# Minibinder designs against a Pseudomonadota exonuclease domain-containing protein

The starting design was a 73-residue minibinder that rested its first and fourth helices against an exonuclease domain-containing protein from Pseudomonadota. All structures and binding outcomes here were computed, and none was measured experimentally.

Target sequence: MPNNNYSEVIVVDLEATCWNTAEEKAANTSEIIEIGVCVLNVLTGEIRKPAGLIIKPRQSKISPFCQELTSITQAMVDEGMSFEDGLGILRSDYGVGNRMMAGYGNYDKVMLARQCINYGVKPMFGPTYLNISAMATLKLKANKRVGLKSALNRLGLKFEGTPHRGVDDAVQAARMLWEIIK

Starting binder sequence: NSDDDDEELMALFVKEQKENAAKLYAKANGLDPEEVLKAFQKMTPEEFIEFLSSQKGNPALQYIAEQFKWVLQ

A model of the two together, with the target as the first chain:
Amino acid sequence: MPNNNYSEVIVVDLEATCWNTAEEKAANTSEIIEIGVCVLNVLTGEIRKPAGLIIKPRQSKISPFCQELTSITQAMVDEGMSFEDGLGILRSDYGVGNRMMAGYGNYDKVMLARQCINYGVKPMFGPTYLNISAMATLKLKANKRVGLKSALNRLGLKFEGTPHRGVDDAVQAARMLWEIIK
Amino acid sequence: NSDDDDEELMALFVKEQKENAAKLYAKANGLDPEEVLKAFQKMTPEEFIEFLSSQKGNPALQYIAEQFKWVLQ
């Protein structure tokens, strides 16, 4: 079934612990707390298996700013899975490593690599990462990067779901990718 | 995430990985990590990746090189 993996792209969107002051940012290391994920069929446009994998950070806590932005609470992450287990699900259930992975912007790419190194976890990613934001810029003939909600609006689509929840953002990024390639 | 957030995270990643690599390389070679870091900071991304990849006896440095390359592709 390897040929079927070429028809599907894994779309991710990450949420991470974050702070809104320079002092807090300097005192803390951001850690992934949600892996939003879904699968886009590039032949049909079908979006499958949306999930928000809640990840327990090893060191950082959910700040009031982070909770307000993401709606992810300390209680949620206390019951979350390990980062390693989240990556395991991406590999076993979503085919990461055998399918291309995409996200809206480079943040998710860099954050995945950073956390794998910091945690001493072997990478499970395939060689290719698709930056949907860059593709959207080309599709829209824009002179600078366009945010996901704005990009969808420019194509006559309304953002659906809750912004800044990884699962919803992943699905909307997959919708944008489909509009670019259809 | 905005363009500024992407650039900020990339800059942090580069800084952190050069620091990590400098500590590892300095330990393996009996060198001063601050002097190694200064040398790494002068390298282009391509020079840095090539240097770390060439360190065949140090899997941790090669792992950093692989991730750095993946990030920059």

The site centered on a target helix running through Tyr107, Val110, Ala113, Arg114 and Ile117, and on the loop after it. On binder helix 1, Leu9 and Phe13 lay against the target helix and Gln17 touched its Ile117. Binder Glu16 formed a salt bridge with target Arg114, while binder Asp3 and Asp6 paired with target Arg145.

On binder helix 4, Tyr63 hydrogen-bonded to the backbone of target Cys116 and Val121, and Gln67 lay against target Ile117 and Pro123. Binder Trp70 sat among target Met101, Lys109, Ala113, Phe125 and Pro127, with binder Val71 beside target Val110.

Every change below was made in the binder, on the current lead, meaning the best design up to that point.

## 1. Met10→Phe

Met10→Phe left predicted affinity essentially unchanged. This helix 1 residue only grazed target Val110, whether methionine or phenylalanine, so the ring apparently found little extra surface to cover. The starting design remained the current lead.

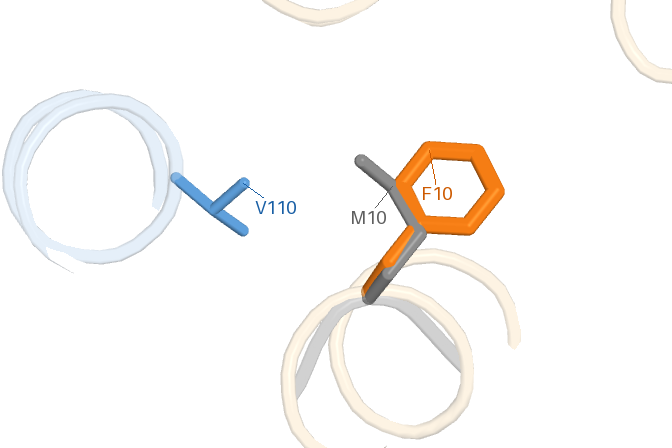
Met10→Phe beside target Val110, with the old side chain in gray, the new one in orange and the target's residues in blue. Each close-up shows one of several predicted models, with close polar atoms joined by dashes; the text follows the consensus of the predictions, so the two can differ.

## 2. Gln67→Met

Gln67→Met was predicted to stabilize the complex. On helix 4, glutamine had rested against target Ile117 and Pro123, whereas methionine kept Ile117 and reached Ala113 and Phe125. These neighbors are all nonpolar, so a flexible hydrophobic side chain probably suited them better than an amide, which is costly to bury without hydrogen-bond partners. This design became the current lead.

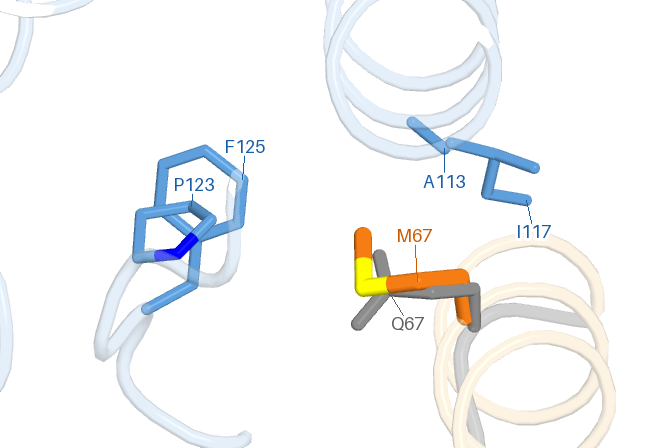
Gln67→Met with target Ala113, Ile117, Pro123 and Phe125.

## 3. Glu8→Thr + Glu16→Leu

Glu8→Thr + Glu16→Leu was predicted to be tolerated, with no clear gain. Binder position 8 had no lasting contact with the target in either form. Leu16 gave up the salt bridge to target Arg114 and made nothing in its place, suggesting that this ion pair contributed little, as is common where water competes for the charges. Neither change was kept.

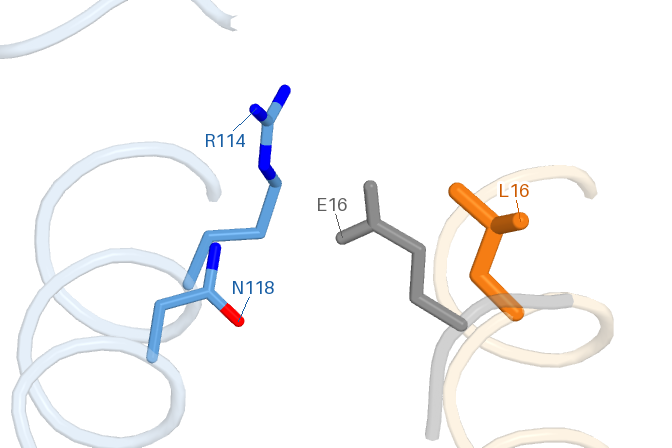
Glu16→Leu near target Arg114 and Asn118.

## 4. Asp6→Trp + Phe13→Val + Gln17→Ile

With Asp6→Trp + Phe13→Val + Gln17→Ile, predicted affinity was lower. Trp6 lay against target Asn106 but could not replace aspartate's salt bridge to Arg145. The smaller Val13 still touched target Val110 and Arg114 but no longer reached Ala113 or Ile117, while Ile17 met target Ile117 as glutamine had. Thinner coverage of the target helix was a plausible cause, though the three helix 1 changes could not be separated. The current lead stood.

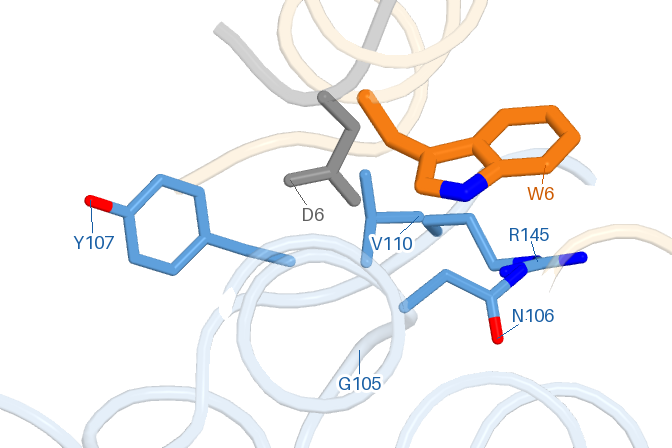
Asp6→Trp among target Gly105, Asn106, Tyr107, Val110 and Arg145.

## 5. Ile64→Val + Val71→Leu

Ile64→Val + Val71→Leu gave a far poorer predicted binder. The contacts did not explain this well. Val64 sat more firmly against target Ile117 than isoleucine had, and Leu71 kept its backbone hydrogen bond to target Lys109 while extending its packing from Val110 to Lys109 and Ala113. Some contacts elsewhere disappeared, but they had also vanished in design 3 without a penalty. Both helix 4 changes were dropped.

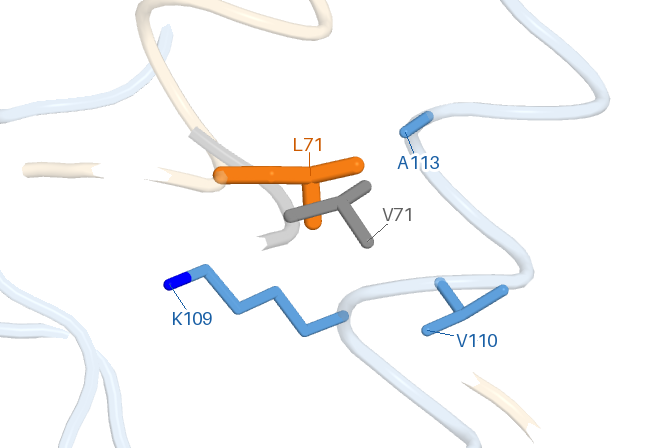
Val71→Leu with target Lys109, Val110 and Ala113.

## 6. Asp6→Trp + Glu16→Leu + Val71→Glu

Asp6→Trp + Glu16→Leu + Val71→Glu was predicted to be severely damaging. The binder could not be placed reliably, so no new contacts could be read. The changes removed the acidic partners at positions 6 and 16 for target Arg145 and Arg114, and put a charge where valine had met target Val110. Since Leu16 had been tolerated in design 3, the other two were the likelier causes. The design was set aside.

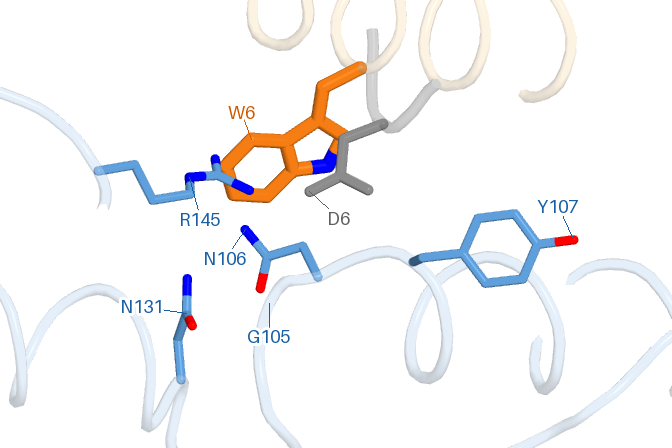
Asp6→Trp, with the variant laid onto the earlier design's pose, near target Gly105, Asn106, Tyr107, Asn131 and Arg145.

## 7. Trp70→Asp

Trp70→Asp was predicted to destabilize the complex greatly. In the current lead, tryptophan packed against target Met101, Lys109, Ala113, Phe125, Pro127 and Tyr129, and hydrogen-bonded to the backbone of Gly126. Aspartate merely brushed Lys109. An indole offers both a broad nonpolar face and a hydrogen-bond donor, and a small carboxylate offers neither. This single change pointed to Trp70 as an anchor, and the tryptophan stayed.

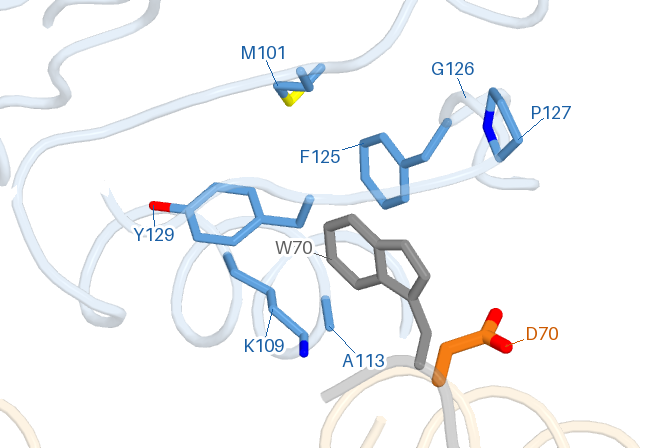
Trp70→Asp with target Met101, Lys109, Ala113, Phe125, Gly126, Pro127 and Tyr129.

## 8. Leu9→Trp + Trp70→Leu

The design with Leu9→Trp + Trp70→Leu was predicted to bind much more weakly. Of the tryptophan's partners, Leu70 retained only target Phe125. On helix 1, the bulky Trp9 touched target Tyr107 but lost Val110 and Met111. Either change could have contributed, but design 7 made position 70 the main suspect: leucine was probably too small for the pocket, and its side chain could not donate a hydrogen bond. Neither change was carried forward.

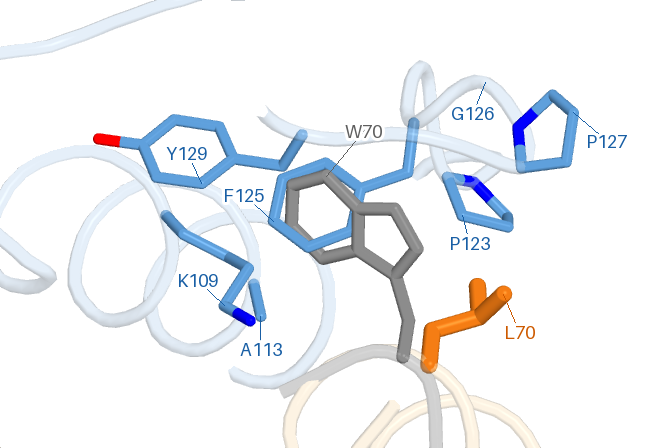
Trp70→Leu with target Lys109, Ala113, Pro123, Phe125, Gly126, Pro127 and Tyr129.

## 9. Glu8→Asn + Tyr63→Trp + Val71→Trp

Glu8→Asn + Tyr63→Trp + Val71→Trp lowered predicted affinity. Binder position 8 again stayed clear of the target. Trp63 kept target Val121 and Lys122 but lost the packing on Cys116 and Ile117 and the hydrogen bond to the Val121 backbone. Trp71 lay against target Lys109 instead of Val110. Both large rings had left nonpolar partners on the target helix, which may have accounted for the decline. The current lead was retained.

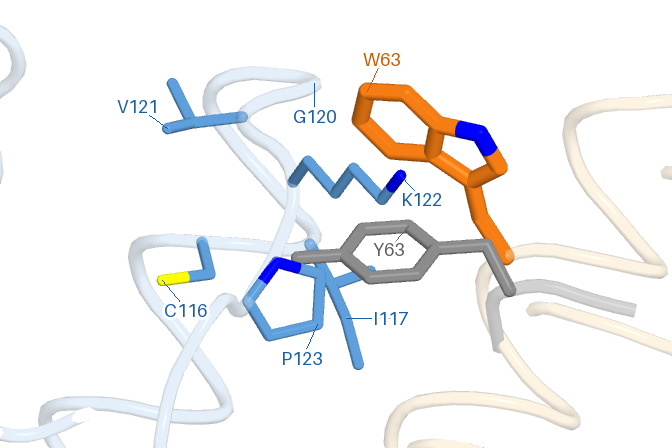
Tyr63→Trp with target Cys116, Ile117, Gly120, Val121, Lys122 and Pro123.

## 10. Tyr63→Gln + Trp70→Met

Predicted affinity was much lower with Tyr63→Gln + Trp70→Met. Gln63 preserved the hydrogen bond to the backbone of target Val121, but traded tyrosine's broad packing for contact with Pro123. Met70 reached only target Ala113 and Phe125 and lost the bond to Gly126. Although position 63 may have shared the blame, the result fitted a pocket that needed tryptophan's size and shape as well as its hydrophobicity. The pair was discarded.

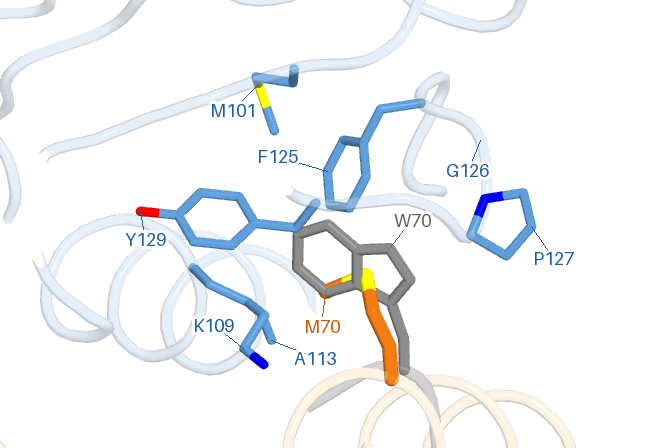
Trp70→Met with target Met101, Lys109, Ala113, Phe125, Gly126, Pro127 and Tyr129.

## 11. Leu9→Phe + Leu12→Phe

Leu9→Phe + Leu12→Phe made a predicted binder about as good as the current lead. Phe9 covered the same target residues as leucine, namely Tyr107, Val110 and Met111, and Phe12 stayed at the fringe of target Arg114. The added aromatic bulk on helix 1 found no new partners, and neither change was adopted.

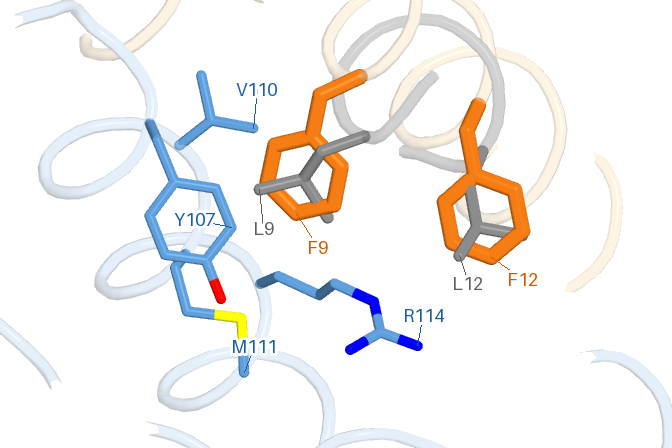
Leu9→Phe + Leu12→Phe with target Tyr107, Val110, Met111 and Arg114.

## 12. Phe13→Lys + Tyr63→Phe

Phe13→Lys + Tyr63→Phe was predicted to be highly damaging, and no dependable binding arrangement emerged. Phe13 had covered target Val110, Ala113, Arg114 and Ile117, so lysine would have brought a positive charge to a largely nonpolar patch beside an arginine. Phe63 lacked the hydroxyl that could bond to the backbone of target Val121. The lysine seemed the harsher change chemically, but this remained an inference. The current lead stayed in place.

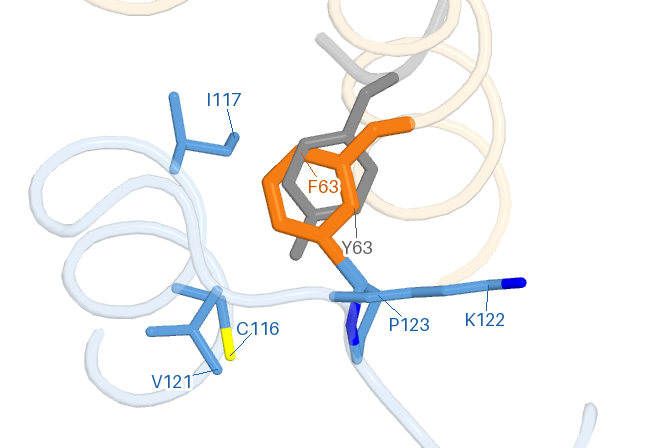
Tyr63→Phe with target Cys116, Ile117, Val121, Lys122 and Pro123.

## 13. Gln17→Leu + Tyr63→Leu

Gln17→Leu + Tyr63→Leu was predicted to bind more tightly. Leu63 gave up the hydrogen bond to target Val121 and the contact with Cys116, but packed against Ile117, Gly120, Val121 and Lys122. Leu17 only skimmed target Ile117, while binder Ile64 settled against that residue. The polar bond at position 63 thus appeared dispensable, and a compact nonpolar side chain may have fitted the turn after the target helix better. Both changes entered the current lead.

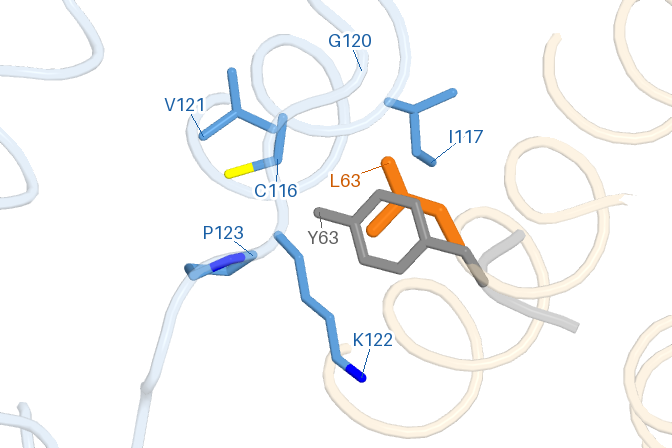
Tyr63→Leu with target Cys116, Ile117, Gly120, Val121, Lys122 and Pro123.

## 14. Asn1→Ser + Leu9→Gln

Asn1→Ser + Leu9→Gln had no clear effect on predicted affinity. At the binder's N-terminus, serine lost a faint contact with target Arg145. Leu9 had packed against target Asn106, Tyr107 and Val110, whereas Gln9 only brushed the latter two. Position 9 therefore seemed not to need a hydrophobic side chain. The current lead was unchanged.

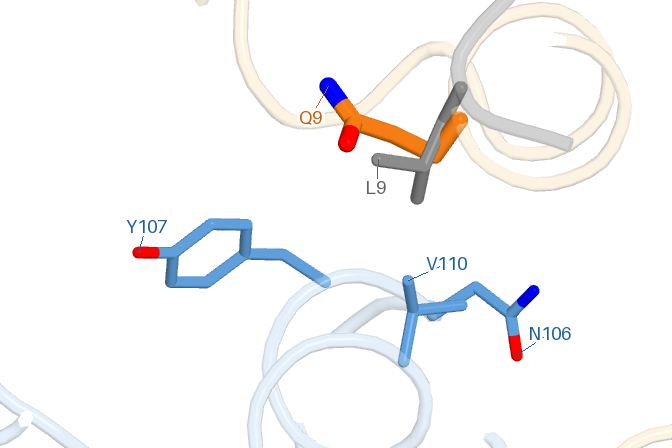
Leu9→Gln with target Asn106, Tyr107 and Val110.

## 15. Glu16→Asp

Glu16→Asp was predicted to be neutral. The shorter acid lost both the salt bridge and the packing with target Arg114. As a single change, it supported the suggestion from design 3 that this pairing added little. Glu16 stayed in the current lead.

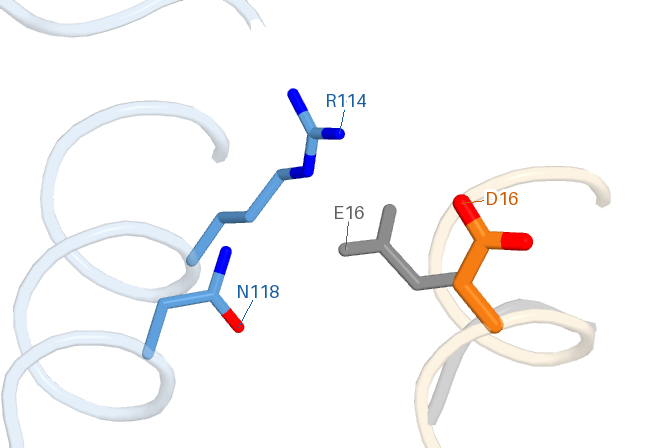
Glu16→Asp near target Arg114 and Asn118.

## 16. Ser2→Glu + Asp6→Gly + Phe13→Trp

Ser2→Glu + Asp6→Gly + Phe13→Trp was predicted to be tolerated, without improving on the current lead. Glu2 made no lasting target contact. Gly6 lost the salt bridge to target Arg145, but binder Asp5 took it over. Trp13 covered target Ala113 and Ile117 in addition to Val110 and Arg114, which phenylalanine had touched in this lead. Gains and losses may have cancelled, and none of the changes was kept.

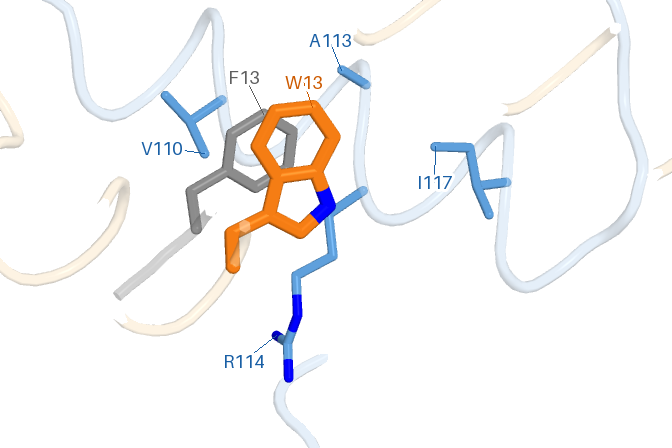
Phe13→Trp with target Val110, Ala113, Arg114 and Ile117.

## 17. Asp5→Ser + Leu9→Gln + Leu17→Gln

Asp5→Ser + Leu9→Gln + Leu17→Gln was predicted to be advantageous. Binder position 5 had no stable target contact before or after. Gln9 kept only target Tyr107, and the restored Gln17 packed against target Ile117 again. Meanwhile, binder Asp6 gained packing on target Gly105 and hydrogen bonds to Asn131 and the Asn106 backbone. Better seating of Asp6 may have helped, although similar contacts had appeared in the poorer designs 8 and 9. No single change could be credited, and all three passed into the current lead.

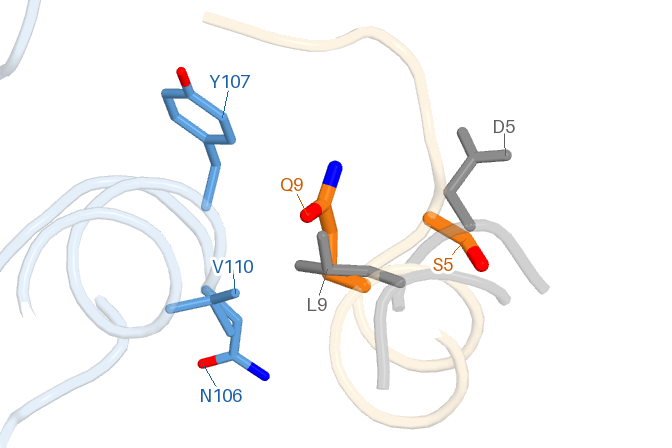
Leu9→Gln + Asp5→Ser near target Asn106, Tyr107 and Val110.

## The resulting binder

Design 17 was the best overall, a far better predicted binder than the start, with a confidently modelled interface. It carried Asp5→Ser, Leu9→Gln, Tyr63→Leu and Gln67→Met, with position 17 back at its original glutamine.

Final binder sequence: NSDDSDEEQMALFVKEQKENAAKLYAKANGLDPEEVLKAFQKMTPEEFIEFLSSQKGNPALQLIAEMFKWVLQ

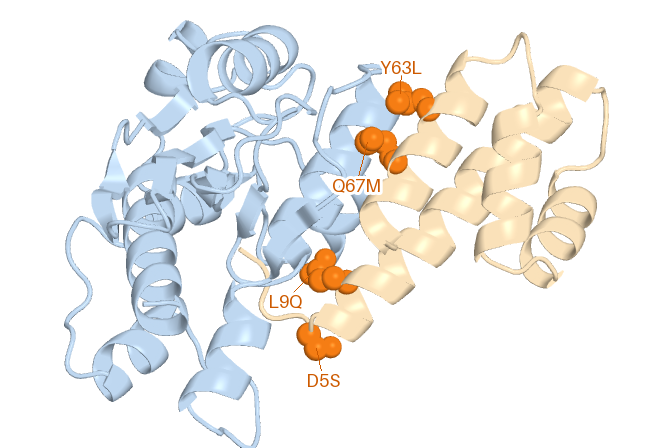
The whole final complex, with the target in pale blue, the binder in pale orange and the side chains that differ from the start as orange spheres.

## What this target wants from a binder

Above all, the predictions favored tryptophan at binder position 70, filling the pocket around target Phe125 and bonding to the Gly126 backbone. They also favored nonpolar cover for target Ala113 and Ile117, with methionine at binder position 67 and a large aromatic at 13. Leucine suited binder position 63, against target Ile117 and the following loop, although it was never tested alone.

At the polar end of the site, the best design used Asp6 to engage target Asn106, Asn131 and Arg145, though glycine was tolerated when a neighboring acid supplied the salt bridge. Binder position 9 accepted leucine, phenylalanine or glutamine, and positions 10, 12 and 16 offered little leverage.

The predictions argued most clearly against replacing Trp70. Designs with a small or positively charged residue at 13, tryptophan at 6, or a larger or charged replacement for Val71 also fared worse, although those changes always came in combination with others.